# Design review: a minibinder against an LpxR family protein

The target was a lipid A deacylase LpxR family protein.

Target sequence: MQKNSLSKLLAASFAFVSISSFAQSVLPSWQEYQDVRAKGISVWQLDIENDSLLFNDKDGFYTSGVRLGQRNVFNTQSTSTIYGWRIGQELYTASDTKLLPSQLSPRDHPYAGWLFGGIYKESADANGRSFRLGLDIGCLGPCAGGDWAQTHLHRLLHQPLPQGWSTQLGNEWGAVFSGEWSPLRWTPASYMDVTPVIKGRFGNIFTDAAAGVTVRAGVLNALPEQRANYAFARVEAKAVAYNATIQGGYFANEHTLVDPKRGVGELELGYVWRGEQFGVNVSIVRRSNEIRQLTNGEGAQNFAKILFSYAL

Starting binder, 69 residues: SEEKRAMIKIIIKIIIATLKLMDDDDDDDDDYDRRRRRRRRDDDDDDDRIFKRAALAVLAALLKALKKL

Co-folded model of the target and the binder:
């Protein structure tokens, strides 16, 4: 009974999303969701992104991301269909969390928390073609609990407490639609492939588009959630139209004195191991400056990513 | 094939665009102030060098593959 109500909410949420004509084959449906749940496996994921994991003294800008979610995955020999949900929190701060409010520059990144829940459908084939549609609903500002989360994490890790959360952006409800498309996979060797991706987000918290490429080397999986043992490198270029964590909420009466940089680059080096039930992704990321008023030397960011997955 | 060749060219453009975005000083020859800032950032830029070398290696491999097509 309760499973049917949640499933109807998922299908209705996907049907609410307006998608282009080439995405018609990837739209969600109630029957497909039920089939995936009945025939597939359930994979739980805990995704942690944090700049302090790199053991440097720089703790600012995008400083923390934590996501917990579940994927329902149904693979045939040549295709994969996935329905998933996640709850996540992202924390953004000024360049130095030790600065008092009176010491903060108006040209520095504001403090912001983004707490969201999201749903998505993903499809992929063994030739590397994939598509994903998602919708996140959440809140920006004190409602996201960023002060509490970062303060308690810093206490646990015996780090100086963040001093600037009293200046954080105000509360705003947010909705962000997202899409990702990988049109093909180029496989120059059995141990190596190259996958381009195009991404887009549209909403009052984030509106942007990106293009990226991932190179994988090792023991490669053709479909999601299959066994794998590989290293990878990713590059991504993003064009930014709106970023509420920098500019302030779209519907807010007050906006910040900083603007998002129109182009942002990202480089990632990482490793993926996936066994039958357990999987781990680890990586390090460098993101270019996101603030127009700063240089790359001032605003570039480094953080680590760890993803744990467990299949039931 | 023509589609594969076109896609490799697009991939190369994405890598180049990303590397350009990662480098604030790629076309500015007039930043004597950047010399002082660069000195301050040298220890923090070791990760940047590793990432750039990995990206350049991938770019070189893609260019070699494109010549074979």
């Amino acid at each position: 009974m309760q499973k049917n109500s949640l499933s109807k909410l998922l299908a209705a949420s996907f049907a609410f999303v307006s998608i282009s004509s080439f995405a018609q084959s990837v739209l969600p449906s109630w029957q497909e969701y039920q089939d995936v749940r009945a025939k597939g496996i359930s994979v739980w994921q805990l995704d942690i992104e944090n700049d302090s994991l790199l053991f440097n003294d720089k703790d600012g800008f995008y400083t923390s991301g934590v996501r917990l979610g579940q994927r329902n995955v149904f693979n045939t020999q040549s295709t994969s269909t996935i329905y998933g949900w996640r709850i996540g929190q992202e924390l953004y701060t000024a360049s130095d969390t030790k600065l008092l409010p009176s010491q903060l520059s108006p040209r520095d990144h504001p403090y912001a928390g983004w707490l969201f829940g999201g749903i998505y459908k993903e499809s992929a084939d063994a030739n590397g073609r994939s598509f994903r549609l998602g919708l996140d609903i959440g809140c920006l500002g004190p409602c996201a609990g960023g002060d509490w989360a970062q303060t308690h994490l810093h206490r646990l890790l015996h780090q100086p407490l963040p001093q600037g959360w009293s200046t954080q952006l105000g509360n705003e409800w947010g909705a962000v639609f997202s899409g990702e498309w990988s049109p093909l996979r180029w496989t120059p060797a059995s141990y190596m492939d190259v996958t381009p991706v195009i991404k887009g987000r549209f909403g009052n918290i984030f509106t942007d588009a990106a293009a990226g490429v991932t190179v994988r080397a090792g023991v490669l999986n053709a479909l999601p959630e299959q066994r794998a043992n590989y290293a990878f490198a990713r590059v991504e270029a993003k064009a930014v139209a709106y970023n509420a964590t920098i500019q302030g909420g779209y519907f807010a009466n007050e906006h910040t004195l900083v603007d998002p940089k129109r182009g942002v680059g990202e480089l990632e080096l990482g490793y993926v191991w996936r066994g039958e039930q357990f999987g781990v992704n680890v990586s390090i990321v460098r993101r270019s400056n996101e603030i127009r008023q700063l240089t790359n030397g001032e605003g570039a960011q480094n953080f680590a990513k760890i993803l744990f997955s467990y299949a039931l | 094939s023509e589609e594969k060749r076109a896609m490799i060219k697009i991939i190369i453009k994405i890598i180049i665009a990303t590397l350009k975005l990662m480098d604030d000083d790629d076309d500015d020859d007039d930043d004597y102030d950047r010399r002082r800032r660069r000195r301050r950032r040298d220890d923090d830029d070791d990760d940047d060098r590793i990432f750039k070398r990995a990206a350049l290696a991938v770019l070189a491999a893609l260019l070699k593959a494109l010549k074979k097509l």

All structures and binding effects described here were computed, not measured.

## 1. Positions 14 and 44

The first variant changed binder isoleucine 14 to lysine and aspartate 44 to asparagine. Predicted affinity decreased sharply, so the starting design remained the incumbent. Ile14, in helix 1, had rested on target Ala211, Gly212 and Val213, while Asp44, in helix 2, had formed a salt bridge with target Lys58. The variant could not be placed reliably. A charge on that nonpolar patch was a plausible cause, although the salt bridge was removed too.

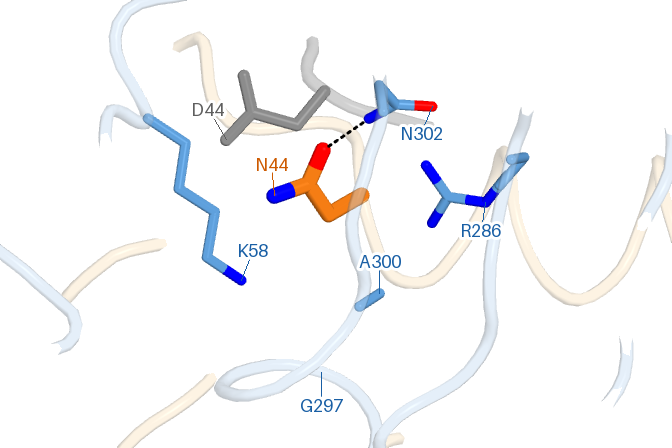
Aspartate 44 (gray) to asparagine (orange), with target Lys58, Arg286 and Asn302 in blue. The close-ups each come from a single predicted structure, whose polar contacts are dashed; the discussion ignores those that don't recur across predictions.

## 2. Positions 7 and 47

With methionine 7 changed to tyrosine and aspartate 47 to methionine, the design was far more likely to bind, by the model, and became the incumbent. In helix 1, Tyr7 kept methionine's contact with target Leu184 but not with Pro196. In helix 2, Met47 packed against target Asn302, which aspartate had only grazed. Binder Asp44 gained a hydrogen bond to that same asparagine, while binder Val58 left target Val215. A closer fit around Asn302 and an aromatic ring against Leu184 may both have helped.

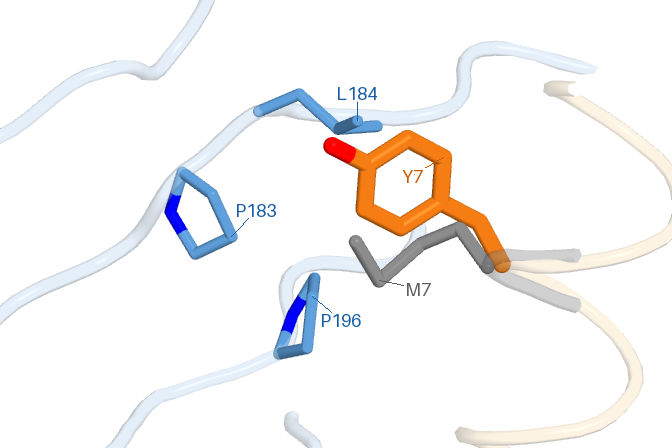
Methionine 7 to tyrosine, beside target Pro183, Leu184 and Pro196.

## 3. Positions 24 and 48

Changing aspartate 24 to glycine and aspartate 48 to serine decreased predicted affinity, and neither was kept. Loop position 24 only brushed target Asn296 in both designs. In helix 2, Ser48 still touched target Arg286 but could not replace aspartate's salt bridge. The binder also shifted, and its Asp44 lost the hydrogen bond to target Asn302. These polar losses may have outweighed new packing by binder Met22 against target Glu266 and Arg287.

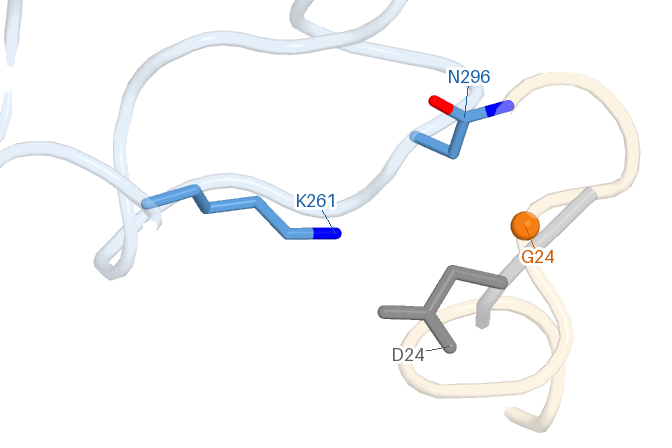
Aspartate 24 to glycine, near target Lys261 and Asn296.

## 4. Positions 40 and 51

This variant took arginine 40 to asparagine and phenylalanine 51 to methionine. Predicted affinity was essentially unchanged, and the incumbent stayed. Asn40 removed a positive loop charge from beside target Arg286. Phe51, in helix 2, had covered target strand residues Leu267 to Leu269 and Ile284 to Arg286, and methionine reached all but Ile284. A flexible nonpolar chain seemed an adequate replacement, though opposing effects could have cancelled.

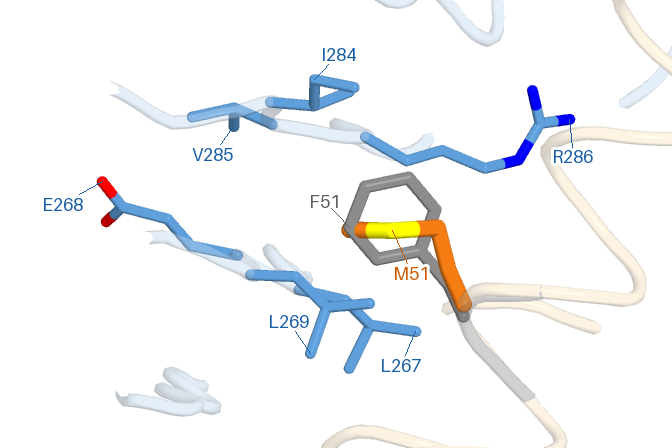
Phenylalanine 51 to methionine, with target Leu267, Leu269, Ile284 and Arg286.

## 5. Positions 7 and 51

Tyrosine 7 to histidine, together with phenylalanine 51 to tyrosine, made the design much less likely to bind, by the model. Both were dropped. His7 still met target Leu184, but with a smaller, more polar ring. Tyr51 lost target Glu268 and hydrogen-bonded to the backbone of Val285 and Arg286, while binder Asp48 stopped packing against that arginine. Burying a hydroxyl may have cost more than its bonds returned, but the histidine could also have been responsible.

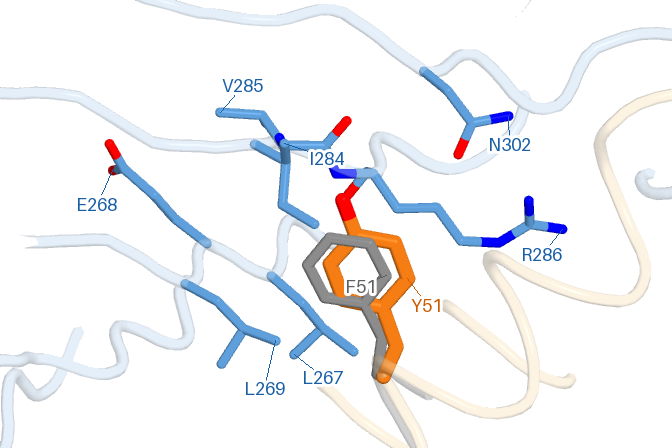
Phenylalanine 51 to tyrosine, with target Glu268, Val285 and Arg286.

## 6. Positions 15 and 25

After isoleucine 15 was changed to tyrosine and aspartate 25 to asparagine, predicted affinity held about level and the incumbent stood. Tyr15, in helix 1, lay against target Val235 as isoleucine had, and neither residue at loop position 25 made a lasting contact. Binder Lys4 and Leu62 left target Trp186, a loss perhaps offset by new packing from binder Val58 and Leu62 in the target's Val194 and Val215 region.

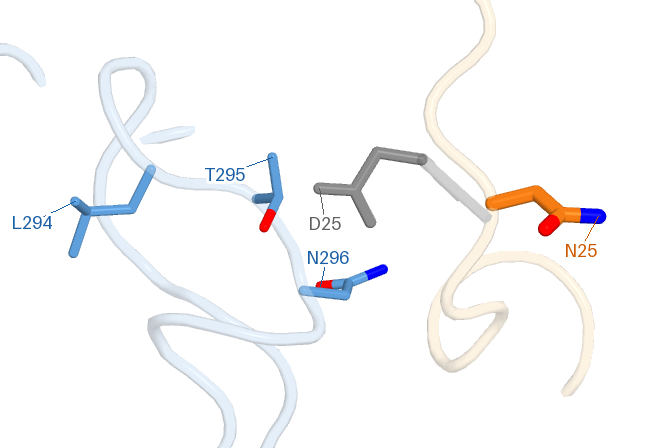
Aspartate 25 to asparagine, near target Leu294, Thr295 and Asn296.

## 7. Positions 40 and 51

Arginine 40 to histidine was paired with phenylalanine 51 to methionine. By the model, the variant was about as likely to bind as the incumbent, which was retained. The like-charge pairing with target Arg286 again disappeared, and His40 scarcely reached target Lys58. Met51 again kept every phenylalanine contact except target Ile284, supporting the view that methionine was tolerated.

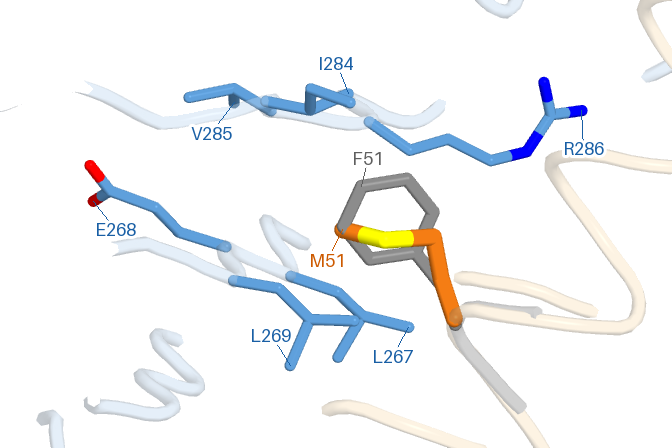
Phenylalanine 51 to methionine, over target Leu267 to Leu269 and Ile284 to Arg286.

## 8. Positions 14 and 48

The substitutions were isoleucine 14 to threonine and aspartate 48 to asparagine. Predicted affinity decreased, and the variant was set aside. Thr14 retained target Ala211, Gly212 and Val213, but offered them less nonpolar surface and a hydroxyl. Asn48 stayed against target Arg286 without the salt bridge. Either change could have contributed.

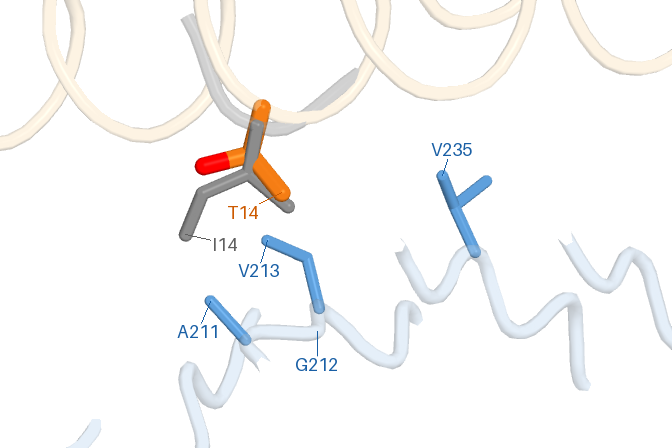
Isoleucine 14 to threonine, facing target Ala211, Gly212 and Val213.

## 9. Positions 14 and 44

Isoleucine 14 to methionine and aspartate 44 to glutamate brought a large decrease in predicted affinity, leaving the incumbent in place. Met14 held only target Ala211, although binder Ile15 picked up target Val213. Glu44 preserved the incumbent's salt bridge to target Arg286 but lost the hydrogen bond to Asn302. Binder Thr18 also lost its bond to the target Ala237 backbone, and binder Ile11 and Asp48 ceased packing against target Val194 and Arg286, respectively. The longer side chains apparently disturbed the fit of both helices.

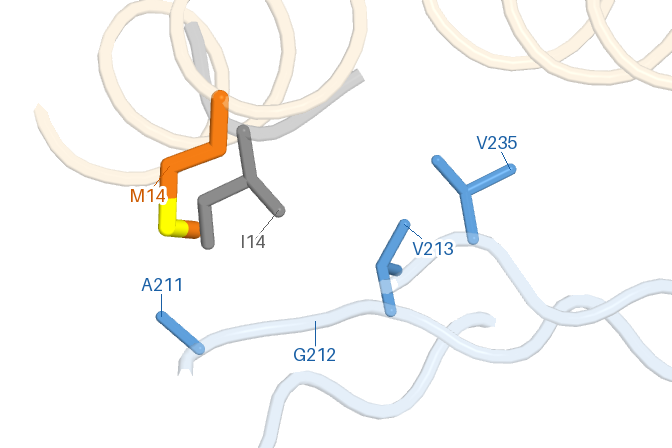
Isoleucine 14 to methionine, with target Ala211, Gly212, Val213 and Val235.

## 10. Positions 25 and 51

Next came aspartate 25 to leucine and phenylalanine 51 to tyrosine. The model rated this variant far less likely to bind, and it was discarded. Leu25 added contacts with target Asn296 and Ala300, and binder Val58 regained target Val215. Tyr51 again lost target Glu268 and bonded to the Val285 backbone. Two large declines sharing Tyr51 suggested that its hydroxyl suited the site poorly, though it was never tested alone.

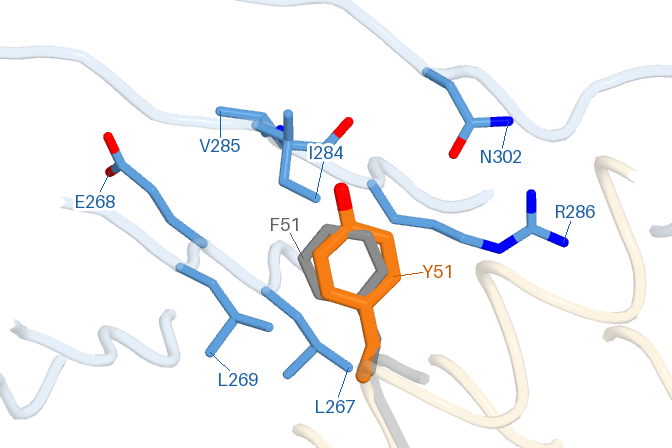
Phenylalanine 51 to tyrosine, among target Leu267, Glu268, Leu269 and Val285.

## 11. Positions 8 and 48

Changing isoleucine 8 to leucine and aspartate 48 to asparagine left predicted affinity much the same, and neither was adopted. Leu8 preserved the helix 1 contact with target Trp186. This time Asn48 hydrogen-bonded to target Arg286, perhaps making up for the salt bridge. That cast suspicion on Thr14 in variant 8, although Asn48 had lacked this bond there.

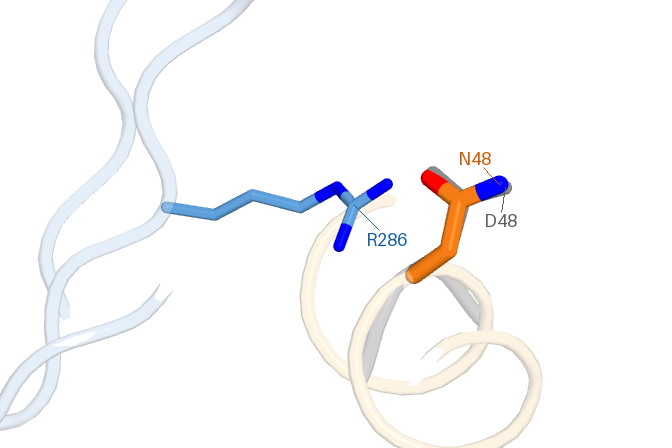
Aspartate 48 to asparagine, beside target Arg286.

## 12. Positions 18 and 51

When threonine 18 went to serine and phenylalanine 51 to lysine, predicted affinity decreased steeply and the incumbent was kept. No dependable complex emerged. Thr18, in helix 1, had fitted against target Val235, Glu236 and Gly265 while bonding to the Ala237 backbone. Serine lacked its methyl group, and lysine brought a positive charge to a largely nonpolar site beside target Arg286. The lysine seemed the likelier cause, but the two were not separated.

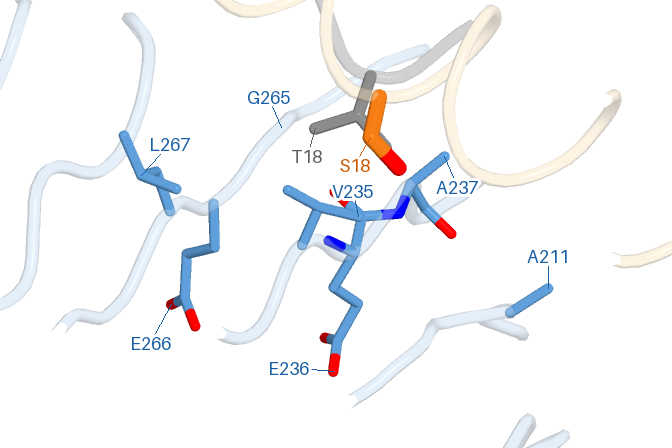
Threonine 18 to serine, with target Val235, Glu236, Ala237 and Gly265.

## 13. Positions 7 and 25

Tyrosine 7 to alanine, with aspartate 25 to histidine, left the design much less likely to bind, by the model, and was not carried forward. Ala7 hardly reached target Leu184, while position 25 still had no stable partner. Binder Asp48 lost its packing against target Arg286, although binder Asp24 gained a salt bridge to it and binder Met22 reached target Glu266. The likeliest reading was that position 7 needed bulk.

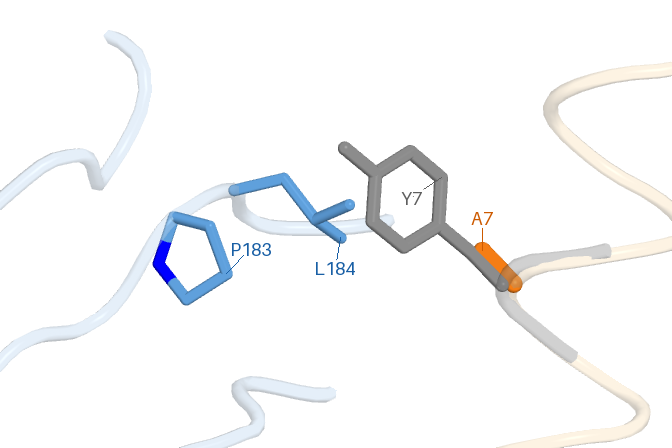
Tyrosine 7 to alanine, next to target Pro183 and Leu184.

## 14. Positions 21 and 48

This variant combined leucine 21 to threonine with aspartate 48 to glycine. Predicted affinity decreased greatly, so both were rejected. Leu21, in helix 1, had covered target Ala237 and Gly263 to Gly265, with its backbone bonded to target Asn296. The variant's placement was uncertain. Threonine may have been too short and polar for that patch, while glycine removed the side chain engaging target Arg286 and could have loosened helix 2.

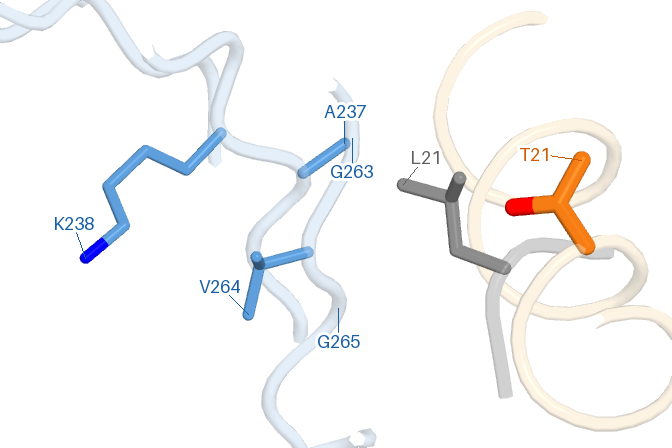
Leucine 21 to threonine, overlaid on the earlier design's pose, with target Ala237, Gly263, Val264 and Gly265.

## 15. Positions 11 and 38

Isoleucine 11 to methionine and arginine 38 to aspartate increased predicted affinity, and this variant became the incumbent. Met11, in helix 1, touched target Val194, Pro196 and Val213, just as isoleucine had. Loop position 38 had no persistent contact before or after. Elsewhere, binder Tyr7 gained target Pro183, binder Ala55 gained target Leu267, and the backbone of binder Asp24 bonded to target Asn296. Methionine's flexibility may have let the binder settle, or the charge reversal may have acted indirectly; the contacts did not say which.

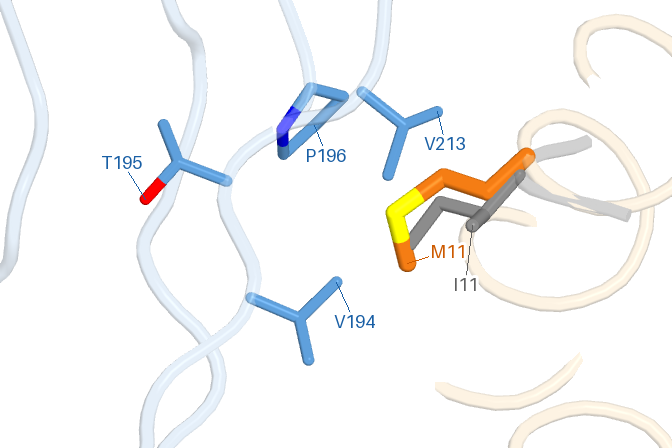
Isoleucine 11 to methionine, with target Val194, Pro196 and Val213.

## 16. Positions 18 and 24

With threonine 18 changed to lysine and aspartate 24 to glutamate, the design was far less likely to bind, by the model, and the incumbent remained. No trustworthy binding arrangement was found. A long, charged lysine probably could not fit where Thr18 had bonded to the target Ala237 backbone. Asp24 had engaged target Asn296 through its own backbone, which glutamate could in principle also do.

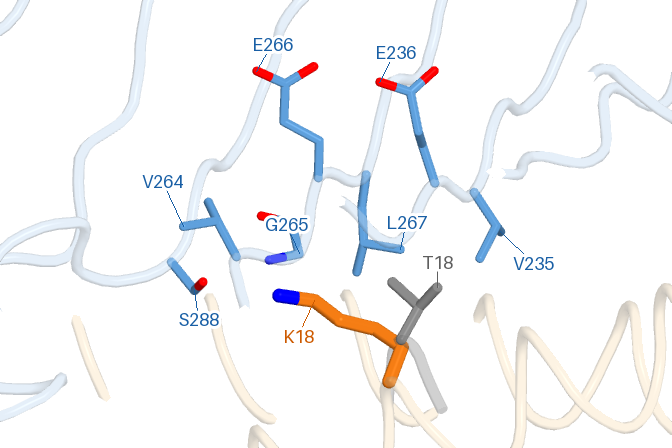
Threonine 18 to lysine, overlaid on the earlier design's pose, with target Val235, Glu236 and Gly265.

## The final design and what the target favored

Variant 15 was the best overall, with predicted affinity far above that of the start. It carried methionine 7 to tyrosine, isoleucine 11 to methionine, arginine 38 to aspartate and aspartate 47 to methionine.

Final binder: SEEKRAYIKIMIKIIIATLKLMDDDDDDDDDYDRRRRDRRRDDDDDMDRIFKRAALAVLAALLKALKKL

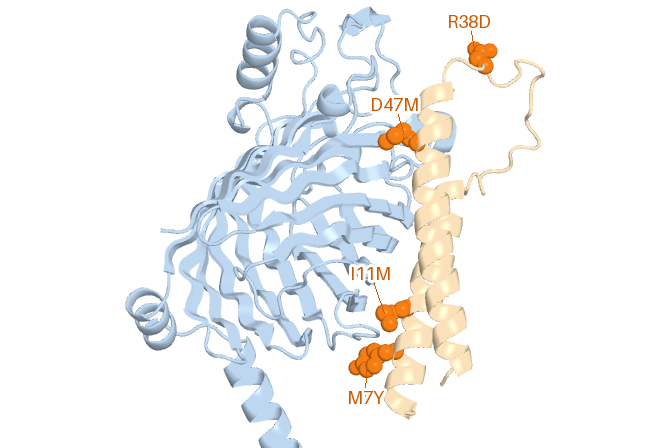
The final complex, with the target pale blue, the binder pale orange and the side chains that differ from the start as orange spheres.

The predictions favored two helices laying mostly nonpolar side chains across the target's strands, though every preference was inferred from paired substitutions. Helix 1 did best with bulky Tyr7 against target Pro183 and Leu184, followed by hydrophobic Met11, Ile14 and Leu21. Its compact Thr18 supplied both packing and a hydrogen bond to the target Ala237 backbone.

In helix 2, the predictions favored phenylalanine or methionine at position 51, Asp44 and Met47 at target Asn302, and a side chain at position 48 that formed a salt bridge or hydrogen bond with target Arg286. Binder positions 8, 15, 25 and 40 appeared more permissive. The choices to avoid, by the model, were lysine at binder positions 14, 18 or 51, tyrosine at 51, histidine or alanine at 7, threonine or methionine at 14, and shortening 21 and 48 together.